Mutations in a minibinder against an Arthrobacter SRPBCC family protein

The target was an SRPBCC family protein from Arthrobacter, possibly a single domain of it. The binding site was a largely hydrophobic surface of strands, loops and a helical stretch, with several arginines.

Target sequence: MESFEAETVVLAGSDTVWDIITDGGNYPVWDSGIVDIRGDVRHGETIQIRTPDGGKRTFRLRVRQVPGQVMTWSGGLPLGLLRVKRTFTLTEHAGLTLLAVKLTASGPLRGVVRRALPGITAALAQYVSAVKFRAELLGAPLERPAKAVTRHTAAGDRWLVHEVSRR

Starting binder, 76 residues: DEEDDEDAVEKALAYAIAELFSESFDPNADSKKVKRAARMVKDFLETYGGKYIDEEDYRAVMEALDKILEEDEDEQ

In silico complex, binder last:
């Protein structure tokens, strides 16, 4: 199994983060790395996403959810050749949310994903940072002055991505 | 530059896999497109497969691709 992940701490509650990641219509607006998304981001639905690198190609994914906690987008090739799953996990601690996004690839073609698509890790990091930025705008104000250090230099601003680059 | 050539090769394989991915779940998918993408992946792996996947995975991939290429009548 190949795995790529990013995470960040969001200075907002998990309901705010959940509303952002399930609001499919606004995905192109907030720097998500997804230029078009069609279908409802709801449990049991199928969505089609388009990314900057994919041209006109869309990728069909099945959505599963435990509301407010976990969401997965799953797709792949027939006969188990490749399965790709993007997992969104929200863990709330003391009114803050740890947002983790993980892409896993399984099946005999999994190694090609790591080698052929090196931009995946950067895209996951971009995604969690963009969700953090939007959630903190929508879920704030905090009752006290925001700590300048934590708003820009929080651990989530560091790219916590498993780097597979050949650099 | 050989490293640039290998990047181009890997991107071509990723492109063929993405094409197969996008066509495989469309109930209105043109079976010719699915088969074309499967043939592209198969031909690519016959040429380069030893660099990207181990022998056991190679056999599994080739067996599955052959199945896709012969399953015209089982379209979903």
């Amino acid at each position: 199994m190949e795995s790529f992940e990013a995470e960040t701490v969001v200075l907002a509650g998990s309901d705010t983060v959940w509303d952002i990641i399930t609001d499919g219509g606004n995905y192109p607006v907030w720097d998500s790395g997804i230029v078009d998304i069609r279908g409802d981001v709801r449990h049991g639905e199928t969505i089609q996403i388009r990314t900057p690198d994919g041209g006109k190609r869309t990728f069909r994914l099945r959505v599963r959810q435990v509301p407010g906690q976990v969401m997965t987008w799953s797709g792949g090739l027939p006969l188990g050749l490749l399965r790709v799953k993007r997992t969104f996990t929200l863990t709330e601690h003391a009114g803050l949310t740890l947002l983790a996004v993980k892409l896993t690839a399984s099946g005999p073609l999994r190694g090609v994903v790591r080698r052929a698509l090196p931009g995946i890790t950067a895209a996951l990091a971009q995604y969690v940072s963009a969700v953090k930025f939007r959630a903190e705008l929508l879920g704030a104000p905090l009752e006290r002055p925001a700590k300048a250090v934590t708003r820009h230099t929080a651990a989530g601003d560091r790219w916590l991505v498993h780097e597979v680059s050949r650099r | 530059d050989e490293e640039d050539d290998e990047d181009a090769v890997e991107k071509a394989l990723a492109y063929a896999i993405a094409e197969l991915f996008s066509e495989s779940f469309d109930p209105n998918a043109d079976s010719k497109k699915v088969k074309r993408a499967a043939r592209m992946v198969k031909d690519f792996l016959e040429t380069y497969g030893g660099k990207y996947i181990d022998e056991e995975d190679y056999r599994a991939v080739m067996e599955a691709l052959d199945k896709i290429l012969e399953e015209d009548e089982d379209e979903q």

The binder initially engaged mainly through its first and third helices. Helix 1 ran from the target's V112 and R115 to its R57, F59, R60 and G75 to P78, while helix 3 covered the target's L79, L81, P108 and L109. All structures and changes in binding were computed, and none was checked by experiment. Each round began from the parent sequence, the best design up to that point.

Round 1 tried E10Q/D26E, and predicted affinity decreased. Binder E10 in helix 1 had rested against target R115, and D26 in the following loop had grazed target R60. The mutant could not be placed reliably on the target, so no contacts explained the loss, and both mutations were dropped.

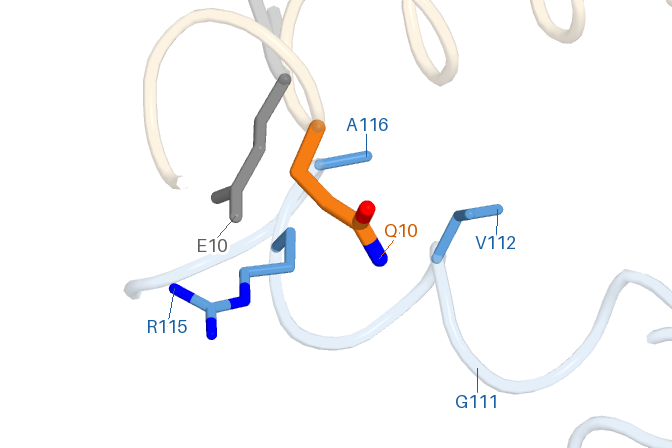
E10Q with target G111, V112, R115 and A116, showing the old side chain in gray, the new in orange and the target's residues in blue. Only one of the repeated predictions is pictured each time, with dashes for its possible hydrogen bonds; only those that persist from model to model count as bonds in the text.

Round 2 combined F21W/S24W/D57W/A64H and lowered predicted affinity. Binder F21 had lain against target F59 and G75 to L77, S24 against target P78, and A64 against target L79 and L81, while D57 had formed a salt bridge with target R110. The discarded mutant had no dependable binding geometry. Four larger side chains may have crowded the interface, but none could be blamed individually.

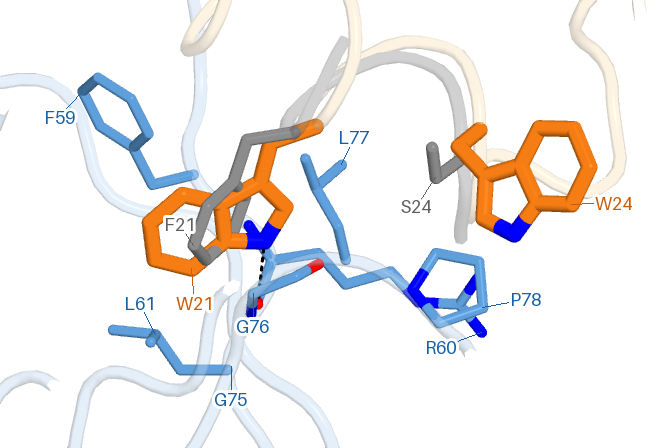
F21W/S24W with target F59, R60, L61, G75, G76, L77 and P78.

K67E, in round 3, left predicted affinity about the same and was not kept. Either side chain at this helix 3 position leaned on target L79, suggesting that the contact did not depend on charge.

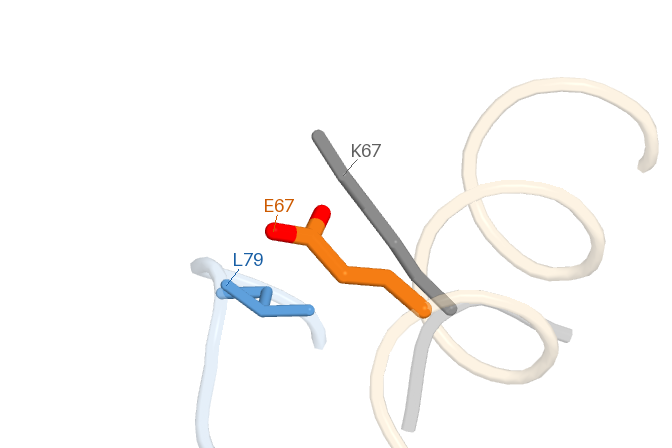
K67E beside target L79.

Round 4 made F21W alone, and predicted affinity increased greatly. The tryptophan in helix 1 kept the contacts with target F59, G75 and G76, gave up L77, and reached the strand residues L61 and V84. It also hydrogen bonded to the backbone of target R60. The larger ring probably filled this hydrophobic patch better, and it offered an NH donor that phenylalanine lacks. The loss in round 2 therefore seemed to involve the accompanying mutations. F21W entered the parent sequence.

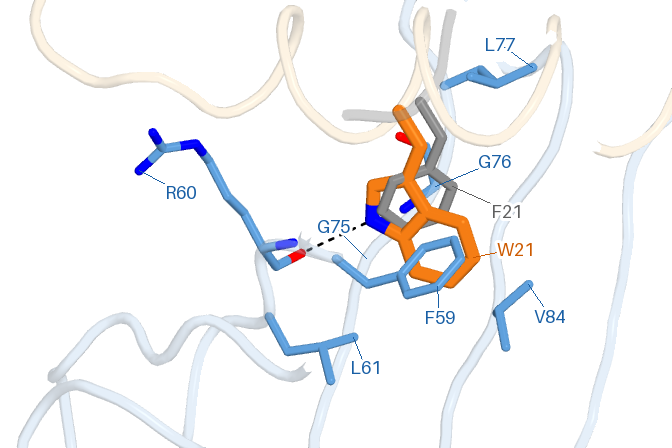
F21W among target F59, R60, L61, G75, G76, L77 and V84.

With Y15W/I53L in round 5, predicted affinity was essentially unchanged. Binder W15 lay against target R57 as the tyrosine had. In a binder loop, L53 settled on target L109, where isoleucine had only brushed P108, L109 and V112. Both swaps preserved the general chemistry, and neither was retained.

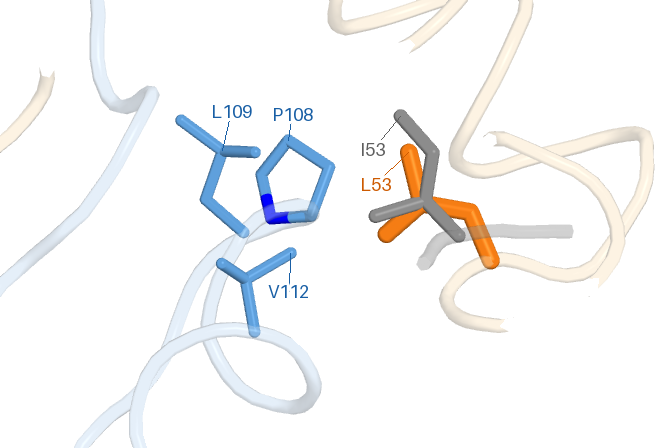
I53L near target P108, L109 and V112.

Round 6 introduced E10Y/S22V/D26Q/A29P and gave a large increase in predicted affinity. Binder Y10 replaced a salt bridge to target R115 with packing and a hydrogen bond, while binder E6 took up a salt bridge to that arginine. Binder V22 traded serine's hydrogen bonds with target T58 and R60 for packing against R57. In the binder loop, Q26 lost aspartate's salt bridge to target R60, and position 29 made no lasting contact before or after. Better packing around the arginines or a loop stiffened by proline might have helped, but no mutation was isolated. All four were carried forward.

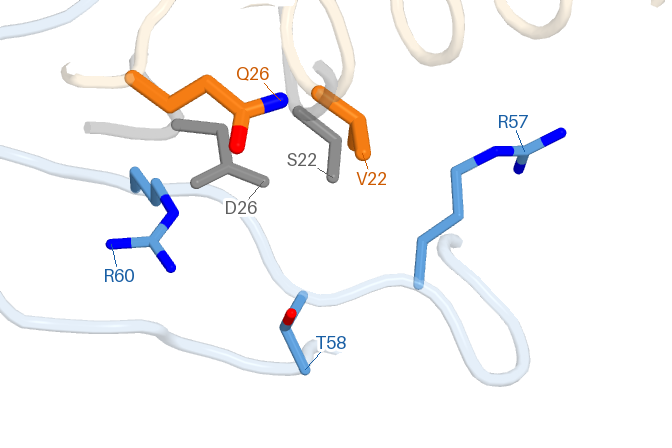
S22V/D26Q with target R57, T58 and R60.

L13V/A14V/Y15R/A18V followed in round 7, and predicted affinity decreased sharply. Binder position 13 lost target V112 and position 15 lost target R57, although V14 gained packing on target A116 and V18 still met target R57 and F59. Three valines may have destabilized helix 1, and the new arginine may have been repelled by target R57. These effects could not be separated, and the set was rejected.

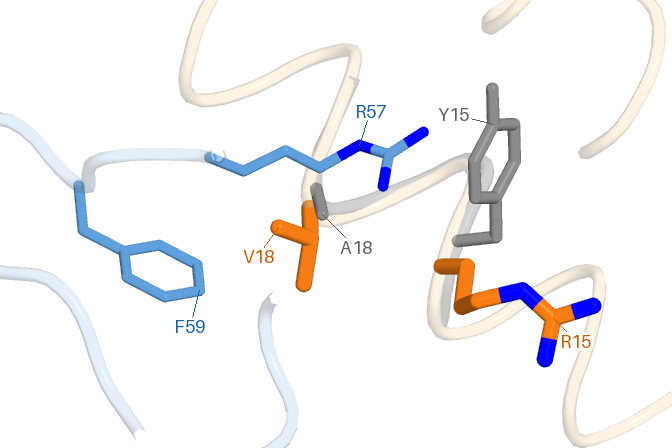
A18V/Y15R with target R57 and F59.

Round 8 tested F25A/A60E, which increased predicted affinity. At the end of helix 1, binder F25 had touched target R60, L61 and G75, whereas alanine touched only R60. In helix 3, binder E60 met target P108 just as alanine had. The contacts did not account for the gain, and the pair joined the parent sequence together.

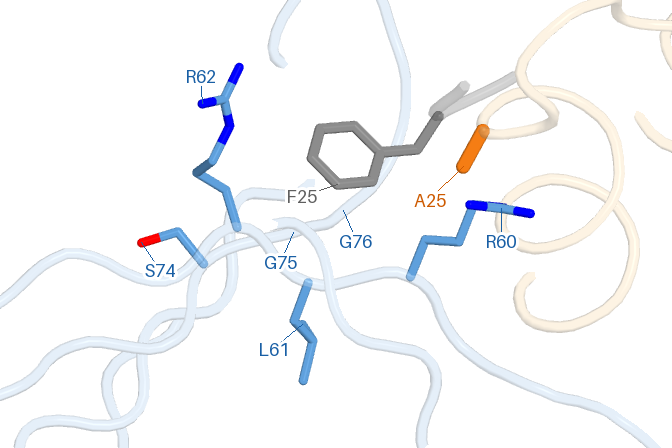
F25A with target R60, L61, R62, S74, G75 and G76.

After A18L in round 9, predicted affinity fell. Binder A18 had fitted against both R57 and F59 of the target, but leucine met only F59. Its branched bulk may have suited this space poorly, and alanine stayed.

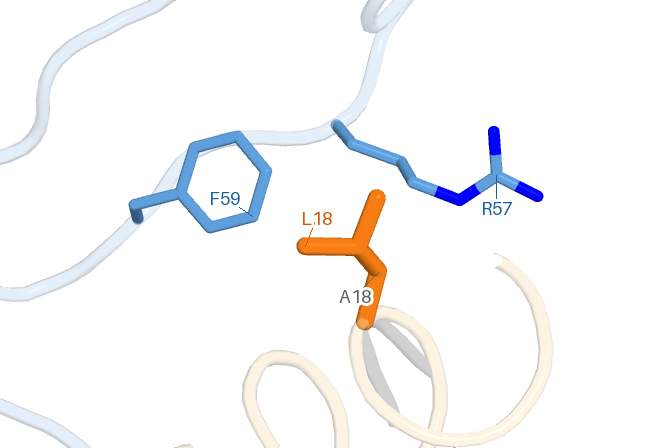
A18L beside target R57 and F59.

Round 10, A18M/K67E, made no appreciable difference to predicted affinity and was set aside. Binder E67 remained on target L79. Like leucine, binder M18 kept target F59 and lost R57, so that lost contact alone seemed insufficient to explain round 9. Flexible, unbranched methionine may have been easier to accommodate.

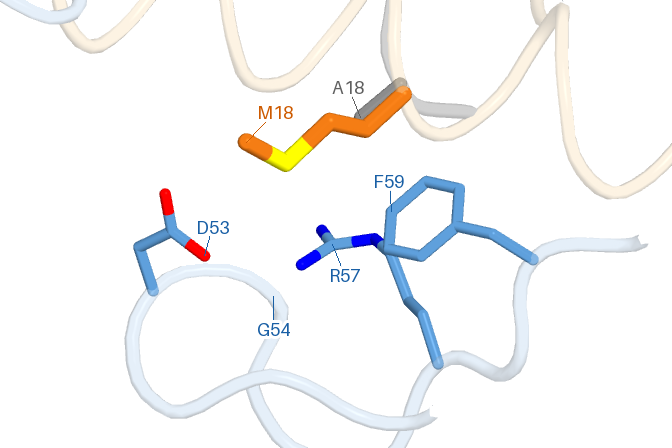
A18M with target D53, G54, R57 and F59.

Round 11 paired A14L/A18M, and predicted affinity held level. Binder A14 had skimmed target A116, but leucine found no stable partner. Binder M18 lay against target D53 and F59 instead of R57 and F59, and binder Y15 also lost target R57. The added bulk brought no net benefit and was not adopted.

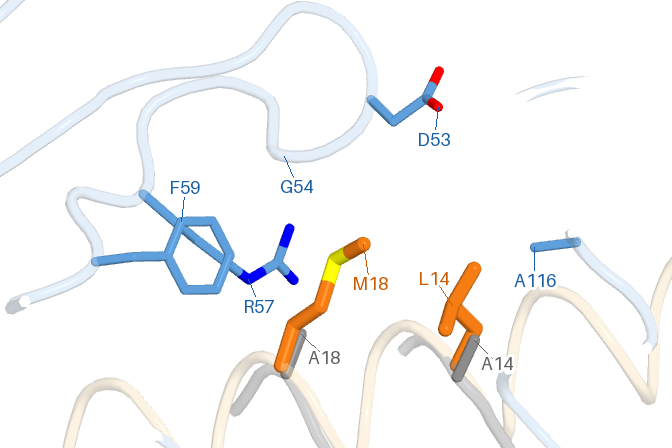
A18M/A14L with target D53, G54, R57, F59 and A116.

E19D in round 12 produced no clear change in predicted affinity. The shorter acid preserved the salt bridge from helix 1 to target R57, suggesting some tolerance in reach. The parent sequence kept glutamate.

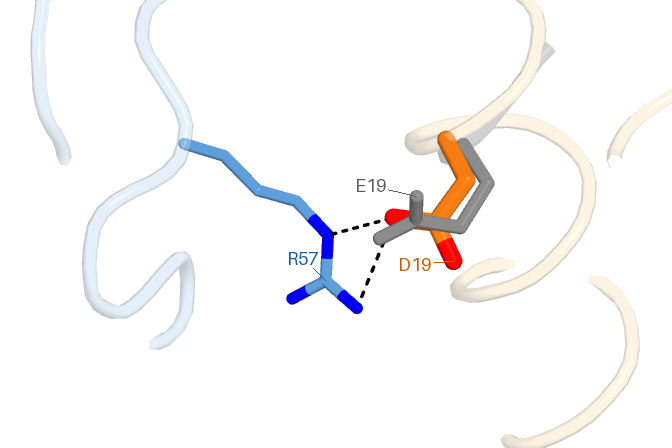
E19D beside target R57.

In round 13, E23V/K67E left predicted affinity roughly where it was. Binder position 23 had no persistent target contact as either residue, and position 67 again stayed on target L79. A salt bridge appeared between binder D7 and target R115 without evident benefit, and neither mutation was kept.

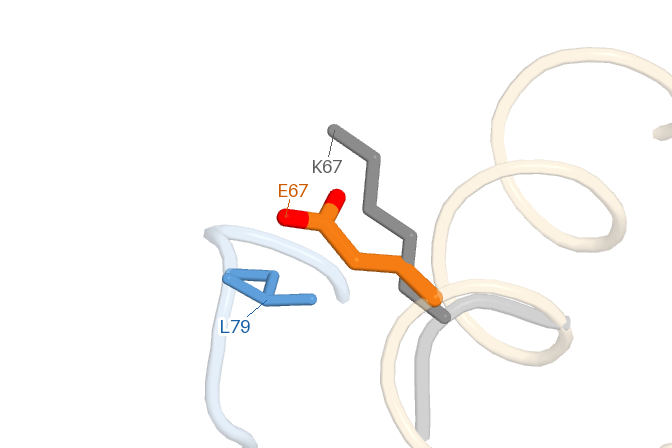
K67E with target L79.

Round 14 made Y15S, with predicted affinity similar to that of the parent sequence. Serine hydrogen bonded to target R57 where the ring had rested against it, so one interaction may have compensated for the other. Tyrosine was retained.

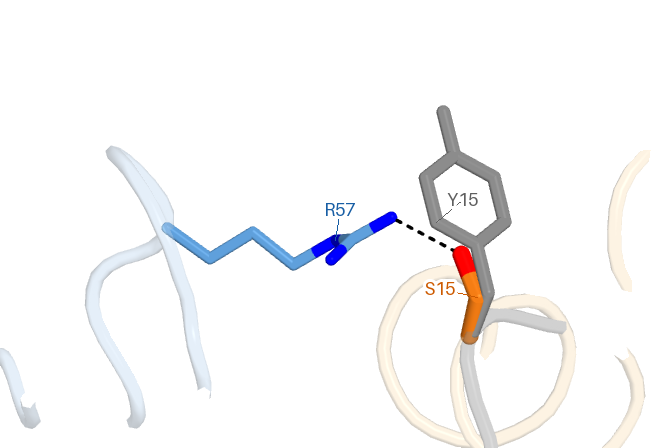
Y15S beside target R57.

For A18M/I53L in round 15, predicted affinity stayed about even. Methionine again kept only target F59, and binder Y15 lost target R57. Binder position 53 only grazed target P108 with either side chain. The parent sequence stood.

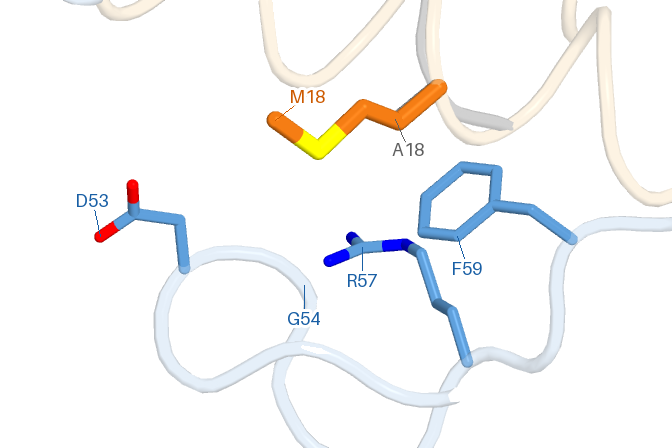
A18M near target D53, G54, R57 and F59.

Round 16 tried E6V/Y15F, and predicted affinity neither rose nor fell appreciably. Binder F15 lay on target R57 as tyrosine had, suggesting that the hydroxyl was dispensable. Binder V6 lost the salt bridge to target R115, but binder E3 formed one, perhaps offsetting the loss. The pair was not adopted.

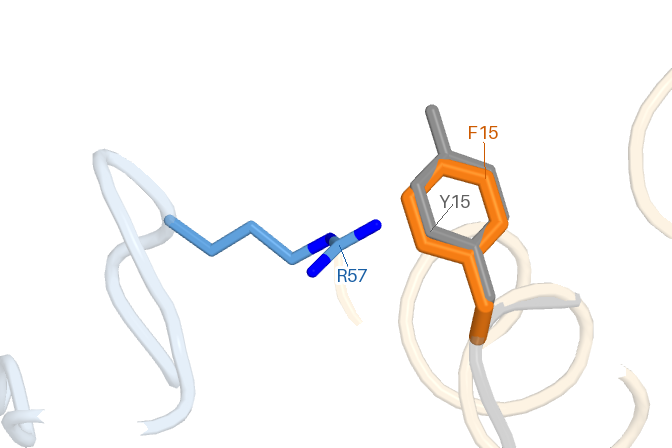
Y15F beside target R57.

The best design was the one from round 8, carrying E10Y/F21W/S22V/F25A/D26Q/A29P/A60E. Its predicted affinity was far above that of the start, and its interface was modelled with confidence.

Final sequence: DEEDDEDAVYKALAYAIAELWVESAQPNPDSKKVKRAARMVKDFLETYGGKYIDEEDYREVMEALDKILEEDEDEQ

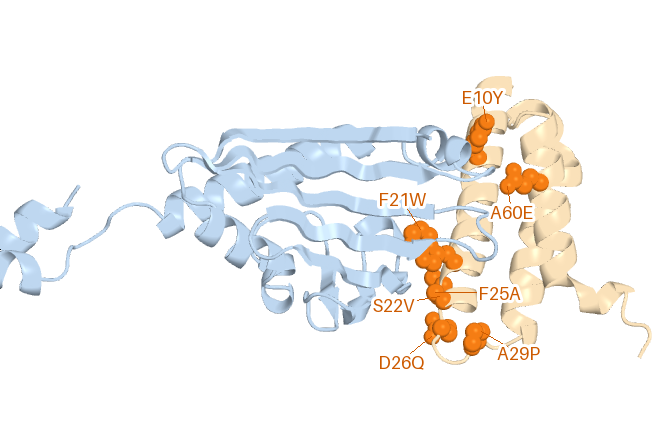
The final complex, with the target in pale blue, the binder in pale orange and side chains that differ from the start as orange spheres.

Above all, the predictions favored tryptophan at binder position 21, against target F59, L61, G75, G76 and V84; this was the only gain traced to a single mutation. Hydrophobic binder residues carried much of the remaining interface: L13, I17 and L20 covered target V112, L109 and L77, and V61, A64 and I68 covered the target's loops at L79, L81 and P108. The target's arginines were met by packing and by acids, with binder Y10 and E6 at R115, binder Y15, V22 and E19 at R57, and binder D57 at R110. Binder A25 and E60 were favored as a pair.

Alanine sufficed at binder position 18, where methionine was tolerated and leucine was disfavored. Position 15 accepted other aromatics or serine, 19 either acid, and 67 either charge. The predictions argued against combining several helix 1 valines with an arginine facing target R57, against enlarging binder positions 24, 57 and 64 together alongside W21, and against the pair E10Q/D26E.